Scientist: The target is riboflavin kinase from Candidatus Thermoplasmatota: MILEGVVVSGLGRGGHFLSIPHYRRLLSEITGFEPYPGTLNVLVGRDRALSAVLRGLRIPEAVVDGRTYGGAWLAPVEIVGNPEIPAWAILPDRSAHPDQLEIISDRNLRRALGLRDGDRILLRVKSI

The starting binder is a nanobody, numbered sequentially along its chain: QVQLQESGGGLVQAGSSLRLACAATGSKGIINSMGWYRQAPGKQRGMVAIIARNGKTKYADSVKGRFTISRDNAKNTVYLQMNSLKPEDTATYYCHAWQYTIIGGTIIVREYWGQGTQVTVSS

Folding the sequences together gives this model.
């Protein structure tokens, strides 16, 4: 599955799971890299965002230190043209922007790819 | 279901060494990381050292350079070599195991704790 998306600003709330130690440990183990503490937010549309991750992995909601954190869907992706950069797409259950995917990597993707808001990006959804 | 059994605790003088071991039994899945935490009376349980299946380690600052964690994946056993022990190292030491599995595409996280082994370091 190939997604075309538009790079958009994260309002400082992207990567909420990256700030929670329990999920950061889990994501590090699943992805095989230490996540850069930030996401690339990519507008793809709600139906396409959901279709991209529904065959991926489910992180169920959890209670951590008495707080309930919603779950998320995640799937490995290839950045078309940059297959050597590791990346995963995340769709949180309680996202304020369910039409966007949050892309994580071992590095700042905006800087590594020279991306600005409004730029187009192609993502290949990989099999688990 | 995973069970953890610690061994190797005891009473020693400051400057001495001890080696803790923790054997995990009952696992059919991968144990992704194992480690040691400690708790002194009246204090919160704190991380001492963690080792991932691939051998990567993390240590509390207070034990860096003195403690070494290692792992035998074939035996599902984690070890903590504790050198240059100080009275401040006195605590109950707990083995910890962390794992995830994937069932029907859902990630399930489990944590396991041992019953603890006492380490007492006299001055």
């Amino acid at each position: 599955m190939i997604l075309e998306g538009v790079v958009v600003s994260g309002l400082g709330r992207g990567g909420h799971f990256l700030s929670i130690p329990h999920y950061r440990r889990l994501l590090s183990e699943i992805t095989g890299f230490e996540p850069y503490p930030g996401t690339l937010n990519v507008l793809v549309g709600r139906d396409r965002a959901l279709s991209a991750v529904l065959r991926g992995l489910r992180i169920p909601e959890a209670v951590v230190d008495g707080r309930t954190y919603g779950g998320a869907w995640l799937a490995p992706v290839e950045i078309v043209g940059n297959p050597e950069i590791p990346a995963w797409a995340i769709l949180p259950d309680r996202s304020a922007h369910p039409d966007q995917l949050e892309i994580i990597s071992d590095r700042n993707l905006r800087r590594a790819l020279g991306l600005r808001d409004g730029d187009r990006i192609l993502l290949r959804v990989k099999s688990i | 279901q995973v069970q953890l059994q610690e061994s190797g605790g005891g009473l020693v003088q400051a400057g001495s060494s001890l080696r803790l071991a923790c054997a995990a039994t009952g696992s059919k899945g991968i144990i992704n990381s194992m480690g040691w935490y400690r708790q002194a009376p009246g204090k919160q349980r704190g991380m001492v050292a963690i080792i991932a299946r691939n051998g990567k380690t993390k240590y509390a600052d207070s034990v860096k350079g003195r403690f070494t964690i290692s792992r035998d994946n074939a035996k599902n056993t984690v070890y903590l070599q504790m050198n240059s022990l100080k009275p401040e190292d006195t605590a109950t030491y707990y083995c910890h195991a962390w794992q995830y599995t994937i069932i029907g595409g859902t990630i399930i996280v489990r944590e396991y704790w041992g019953q603890g082994t006492q380490v007492t370091v006299s001055s």

How does it sit?

Colleague: Mostly on its CDR3 loop. The binder's Trp98, Tyr100, Ile107 and Val109 cover a target helix around Leu26, while Gly105 and Ile107 form backbone hydrogen bonds with the target's strand at Arg58. These structures and binding effects are computed, not measured, and may be mistaken.

Scientist: What about Ala52 to Arg in CDR2, with Gly105 to Arg? Ala52 only grazes the target's Glu29, and Gly105 has that backbone bond.

Colleague: This mutant is predicted to bind better and becomes the current lead. Arg52 hydrogen-bonds to the target's Ser28 and forms a salt bridge with Glu34. Arg105 keeps its backbone bond and adds one to the target's Arg55 backbone, despite their like charges. Either longer side chain could be responsible.

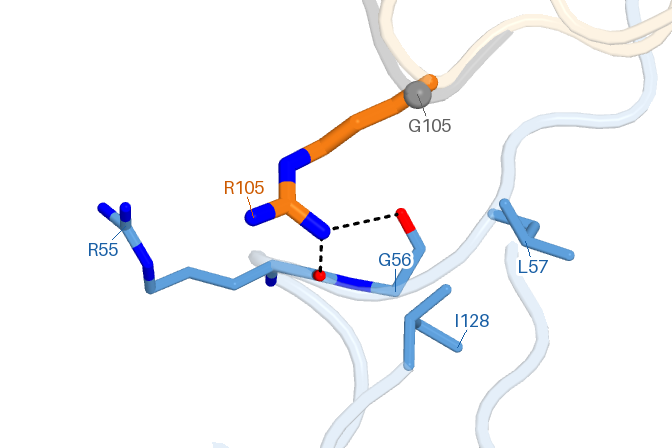
Gly105 to Arg near target Arg55, Gly56 and Leu57, with the old residue gray, the new one orange and the target blue. In every panel, a dashed line is a polar contact in that particular model; the discussion ignores those that don't recur across predictions.

Scientist: Asn32 to Asp in CDR1, with Tyr100 to Phe? Asn32 brushes the target's Glu29, and Tyr100 rests on Leu26, Glu29 and Ile30.

Colleague: A large predicted loss. Phe100 keeps the same neighbors, but Asp32 puts a negative charge beside the target's Glu29. Repulsion is plausible, though the missing hydroxyl may also matter.

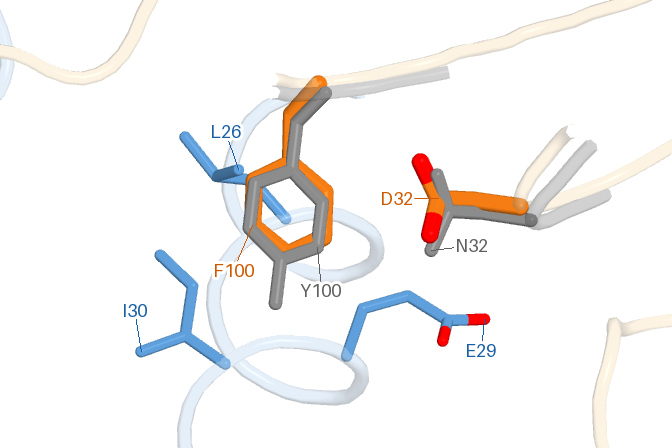
Tyr100 to Phe and Asn32 to Asp, with target Leu26, Glu29 and Ile30.

Scientist: Ser33 to Asn, with Ile102 to Pro? In the current lead, Ser33 has no stable contact and Ile102 leans on the target's Leu57.

Colleague: Predicted affinity is lower. Asn33 hydrogen-bonds to the target's Glu29, but Pro102 leaves Leu57, and the binder's Tyr100 and Ile107 lose some packing. Proline may distort the loop.

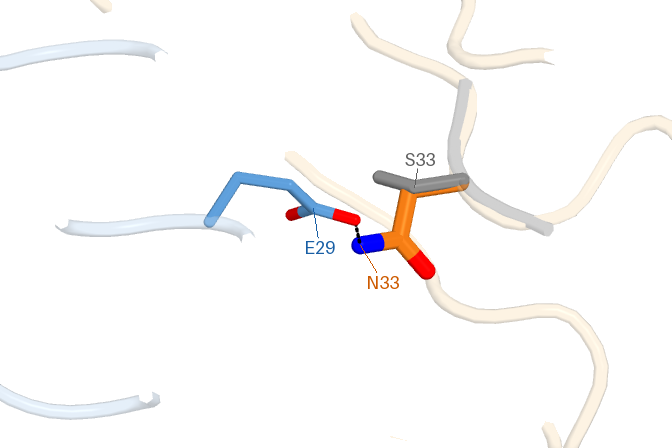
Ser33 to Asn near target Glu29, with the old binder laid onto the new pose.

Scientist: Tyr100 to Trp, with Ile107 to Leu? Both touch the target's Leu26 and Ile30, and Ile107 also reaches Leu57 and Arg58.

Colleague: The calculation strongly disfavors them and finds no reliable placement for the binder. A larger ring or different branching might fit this patch poorly, but contacts can't settle that.

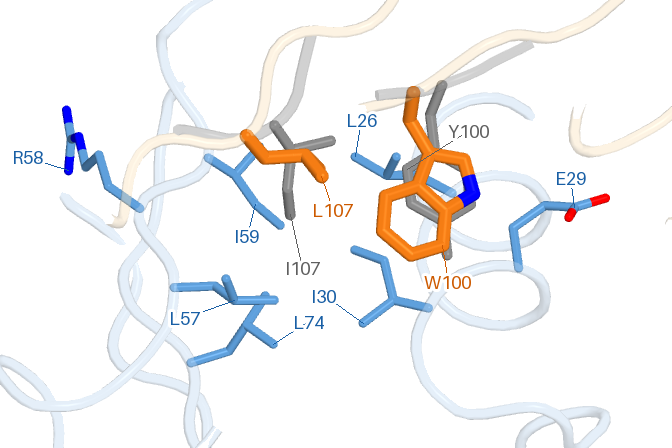
Ile107 to Leu and Tyr100 to Trp, with target residues including Leu26, Ile30 and Leu57.

Scientist: Glu111 to Thr? That CDR3 glutamate just skims the target's Arg25 and Val64.

Colleague: A large predicted gain, so this becomes the current lead. Thr111 and the binder's His96 now hydrogen-bond to the target's Asp65. Binder Asn32 also bonds to target Glu29, and Val109 settles against target Val64. Removing a negative charge probably lets the binder approach the acidic Asp65.

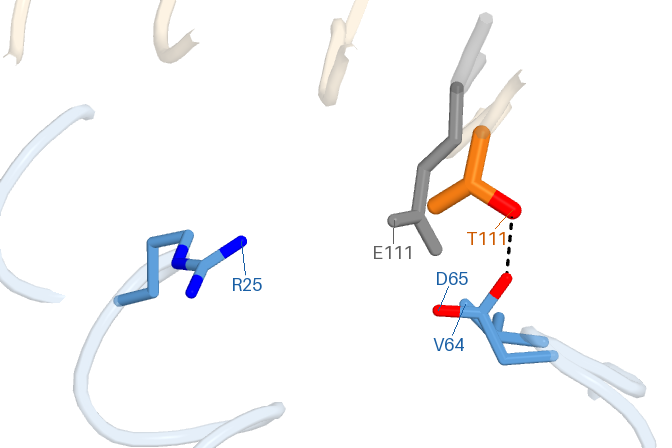
Glu111 to Thr, with target Arg25, Val64 and Asp65.

Scientist: Asn54 to Gly? This CDR2 residue has no lasting hold on the target.

Colleague: Predicted affinity is essentially unchanged, and the current lead stays. Glycine makes no steady contact either, which probably explains it.

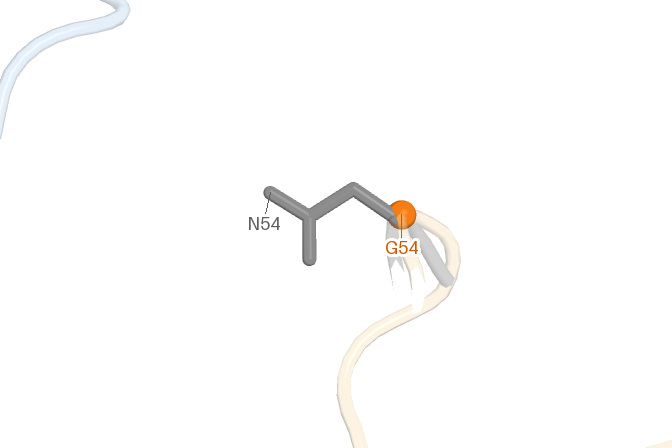
Asn54 to Gly, with no target residue near enough to draw.

Scientist: Arg105 to Val, with Val109 to Tyr? Arg105 engages the target's Arg55 and Arg58, while Val109 touches Leu26 and Val64.

Colleague: The mutant is predicted to bind much worse. Val105 keeps the backbone bond and meets target Trp73, but gives up Arg55. Tyr109 reaches target His22, Leu26 and Ala62, while the binder's Asn32 and His96 lose their hydrogen bonds. The bulky ring may displace its neighbors, though either swap could contribute.

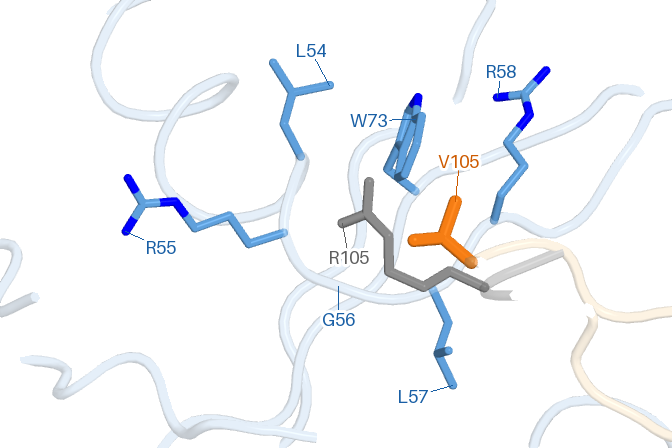
Arg105 to Val, with target residues including Arg55, Arg58 and Trp73.

Scientist: Trp98 to Leu? The tryptophan lies across the target's Arg25, Leu26 and Glu29.

Colleague: Predicted affinity is far lower. Leu98 hardly reaches Arg25, the binder's Ile107 loses target Leu26, and His96 loses target Asp65. With the rest of this loop unchanged, leucine seems too small to meet the helix.

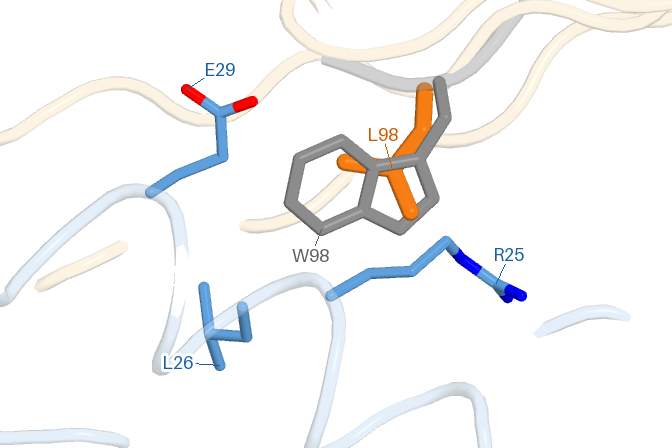
Trp98 to Leu, with target Arg25, Leu26 and Glu29.

Scientist: Arg105 to Gly, with Thr111 to Arg? The old residues hold the target's Arg55 and Arg58, and its Asp65, respectively.

Colleague: The pair is strongly disfavored by the calculation. Gly105 retains only the backbone bond to Arg58. Arg111 rests on target Val64 without forming a salt bridge to Asp65, and the binder's His96 loses its bond there too. Both sets of lost contacts may count.

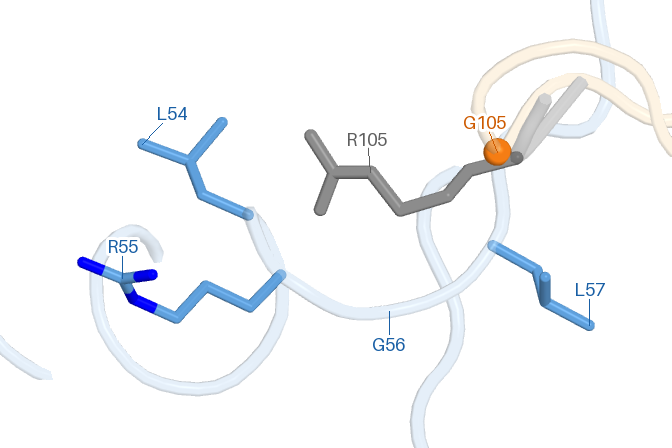
Arg105 to Gly, with target Leu54, Arg55, Gly56 and Leu57.

Scientist: Trp98 to Phe, with Ile107 to Val? Trp98 covers the helix, and Ile107 spans the target's Leu26, Ile30, Leu57 and Arg58.

Colleague: That is a predicted loss. Val107 keeps those contacts and adds target Ile59, but Phe98 no longer reaches Glu29, and the binder's Asn32 loses its bond to it. The smaller side chains may fill the interface less well.

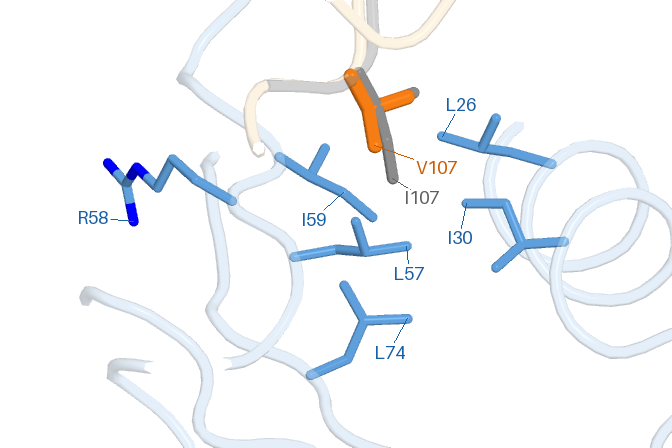
Ile107 to Val, with target residues including Leu26, Ile30, Leu57 and Ile59.

Scientist: Val109 to Ala? The valine sits against the target's Leu26 and Val64.

Colleague: It is predicted to bind far worse. Ala109 scarcely meets Leu26, the binder's His96 and Thr111 lose target Asp65, and its Lys56 loses a salt bridge to target Glu34. With Trp98 still present, alanine may leave a gap that cannot close.

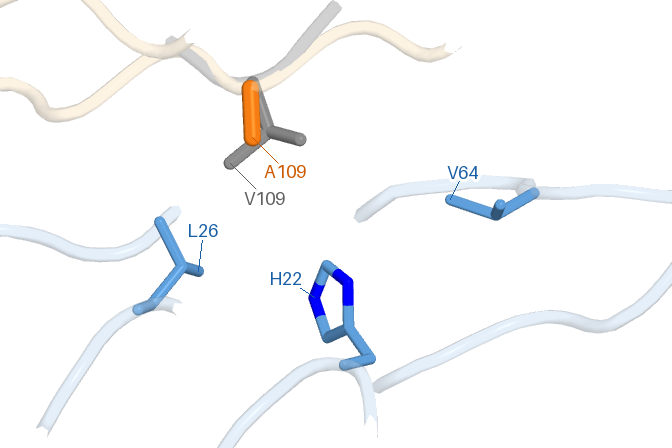
Val109 to Ala, with target His22, Leu26 and Val64.

Scientist: And Trp98 to Leu together with Val109 to Ala? In the current lead, both touch the target's Leu26, with Trp98 also on Arg25 and Glu29, and Val109 on Val64.

Colleague: The calculation favors the pair, making it the current lead, although each swap alone is a large predicted loss. Leu98 now contacts Arg25, Leu26 and Glu29, and Ala109 contacts Leu26. The binder's framework Tyr37 gains target Pro21 and a hydrogen bond to Arg25, and its Ile50 reaches Arg25 too, though salt bridges to Glu34 disappear. Shrinking both side chains may let the binder settle closer, whereas shrinking one leaves the other propping it away.

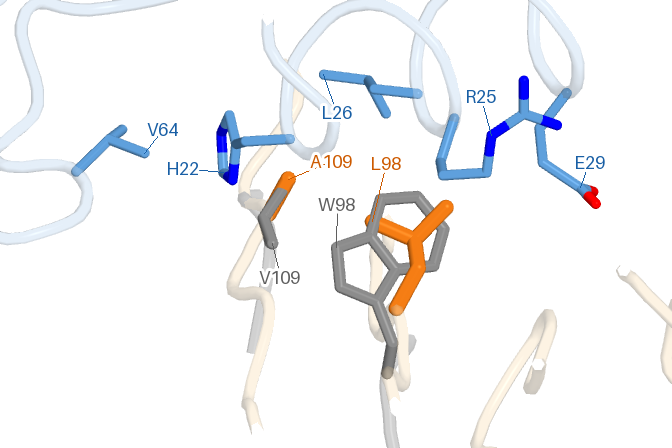
Trp98 to Leu and Val109 to Ala, with target His22, Arg25, Leu26, Glu29 and Val64.

Scientist: Ile50 to Lys, with Thr106 to Glu? They lie against the target's Arg25 and Pro60, respectively.

Colleague: A large predicted loss, with no dependable pose. Lysine beside the target's Arg25 could be repelled, and either new charge could be costly to bury, but that is conjecture.

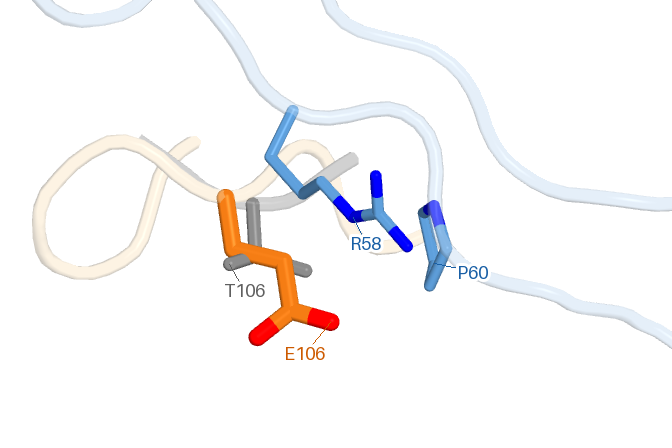
Thr106 to Glu, with target Arg58 and Pro60.

Scientist: The binder's Lys58 to Asn, with Tyr100 to Asn? Lys58 touches the target's Glu34, and Tyr100 covers Leu26, Glu29 and Ile30.

Colleague: Predicted affinity is much lower, and the binder's position is uncertain. A small polar residue would probably cover Leu26 and Ile30 poorly, though losing the lysine may matter too.

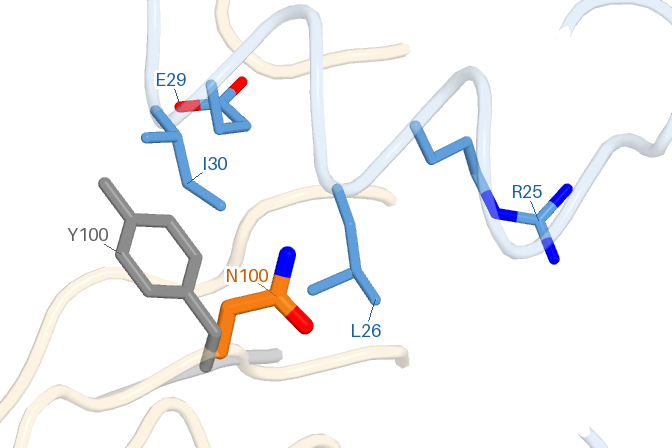
Tyr100 to Asn, with target Arg25, Leu26, Glu29 and Ile30.

Scientist: Arg52 to Lys, with Leu98 to Phe? Arg52 now hydrogen-bonds to the target's Ser28 side chain and backbone and forms a salt bridge with Glu29. Leu98 sits on Arg25, Leu26 and Glu29.

Colleague: This mutant is heavily disfavored by the calculation. Lys52 keeps a bond to Ser28 but loses the backbone bond and salt bridge. Phe98 keeps its neighbors, yet the binder's Tyr37, Ile50 and Lys58 lose packing. Lysine may not match arginine's spread of hydrogen bonds, and the ring may undo the closer fit.

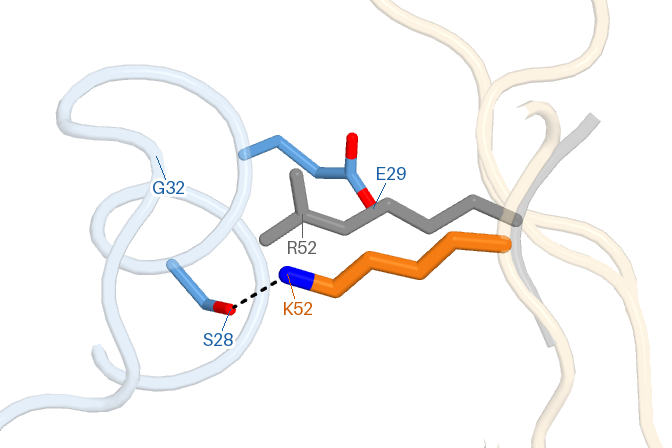
Arg52 to Lys, with target Ser28, Glu29 and Gly32.

Scientist: Which design is best overall?

Colleague: The one carrying Ala52 to Arg, Trp98 to Leu, Gly105 to Arg, Val109 to Ala and Glu111 to Thr. It is predicted to bind far better than the start, with a confidently modelled interface: QVQLQESGGGLVQAGSSLRLACAATGSKGIINSMGWYRQAPGKQRGMVAIIRRNGKTKYADSVKGRFTISRDNAKNTVYLQMNSLKPEDTATYYCHALQYTIIGRTIIARTYWGQGTQVTVSS

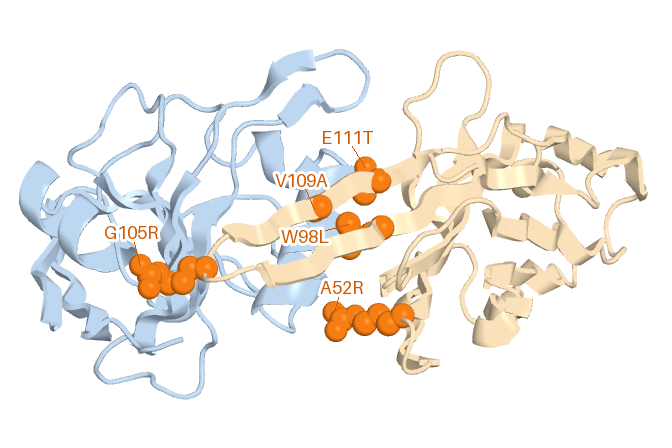
The final complex, with the target pale blue, the binder pale orange and the changed side chains as orange spheres.

Scientist: So what does this target want?

Colleague: The predictions favor hydrophobic cover over the target's Leu26, Ile30 and Leu57, supplied by the binder's Tyr100, Ile102 and Ile107, plus backbone pairing with target Arg58. They favor the binder's arginines at 52 and 105, beside target Ser28 and Glu29 and beside Arg55 respectively, though neither is tested alone. Binder position 111 suits a small, neutral polar residue: threonine first bonds to target Asp65, then in the final design to His22, while framework Trp113 takes over Asp65. Binder positions 98 and 109 need matched sizes, with leucine and alanine preferred, apparently bringing Tyr37 and Ile50 onto target Arg25.

They disfavor shrinking only one of that pair, or a glutamate at 111. Paired swaps also suggest avoiding an acid beside target Glu29, proline at binder position 102, and new charges at 50 and 106.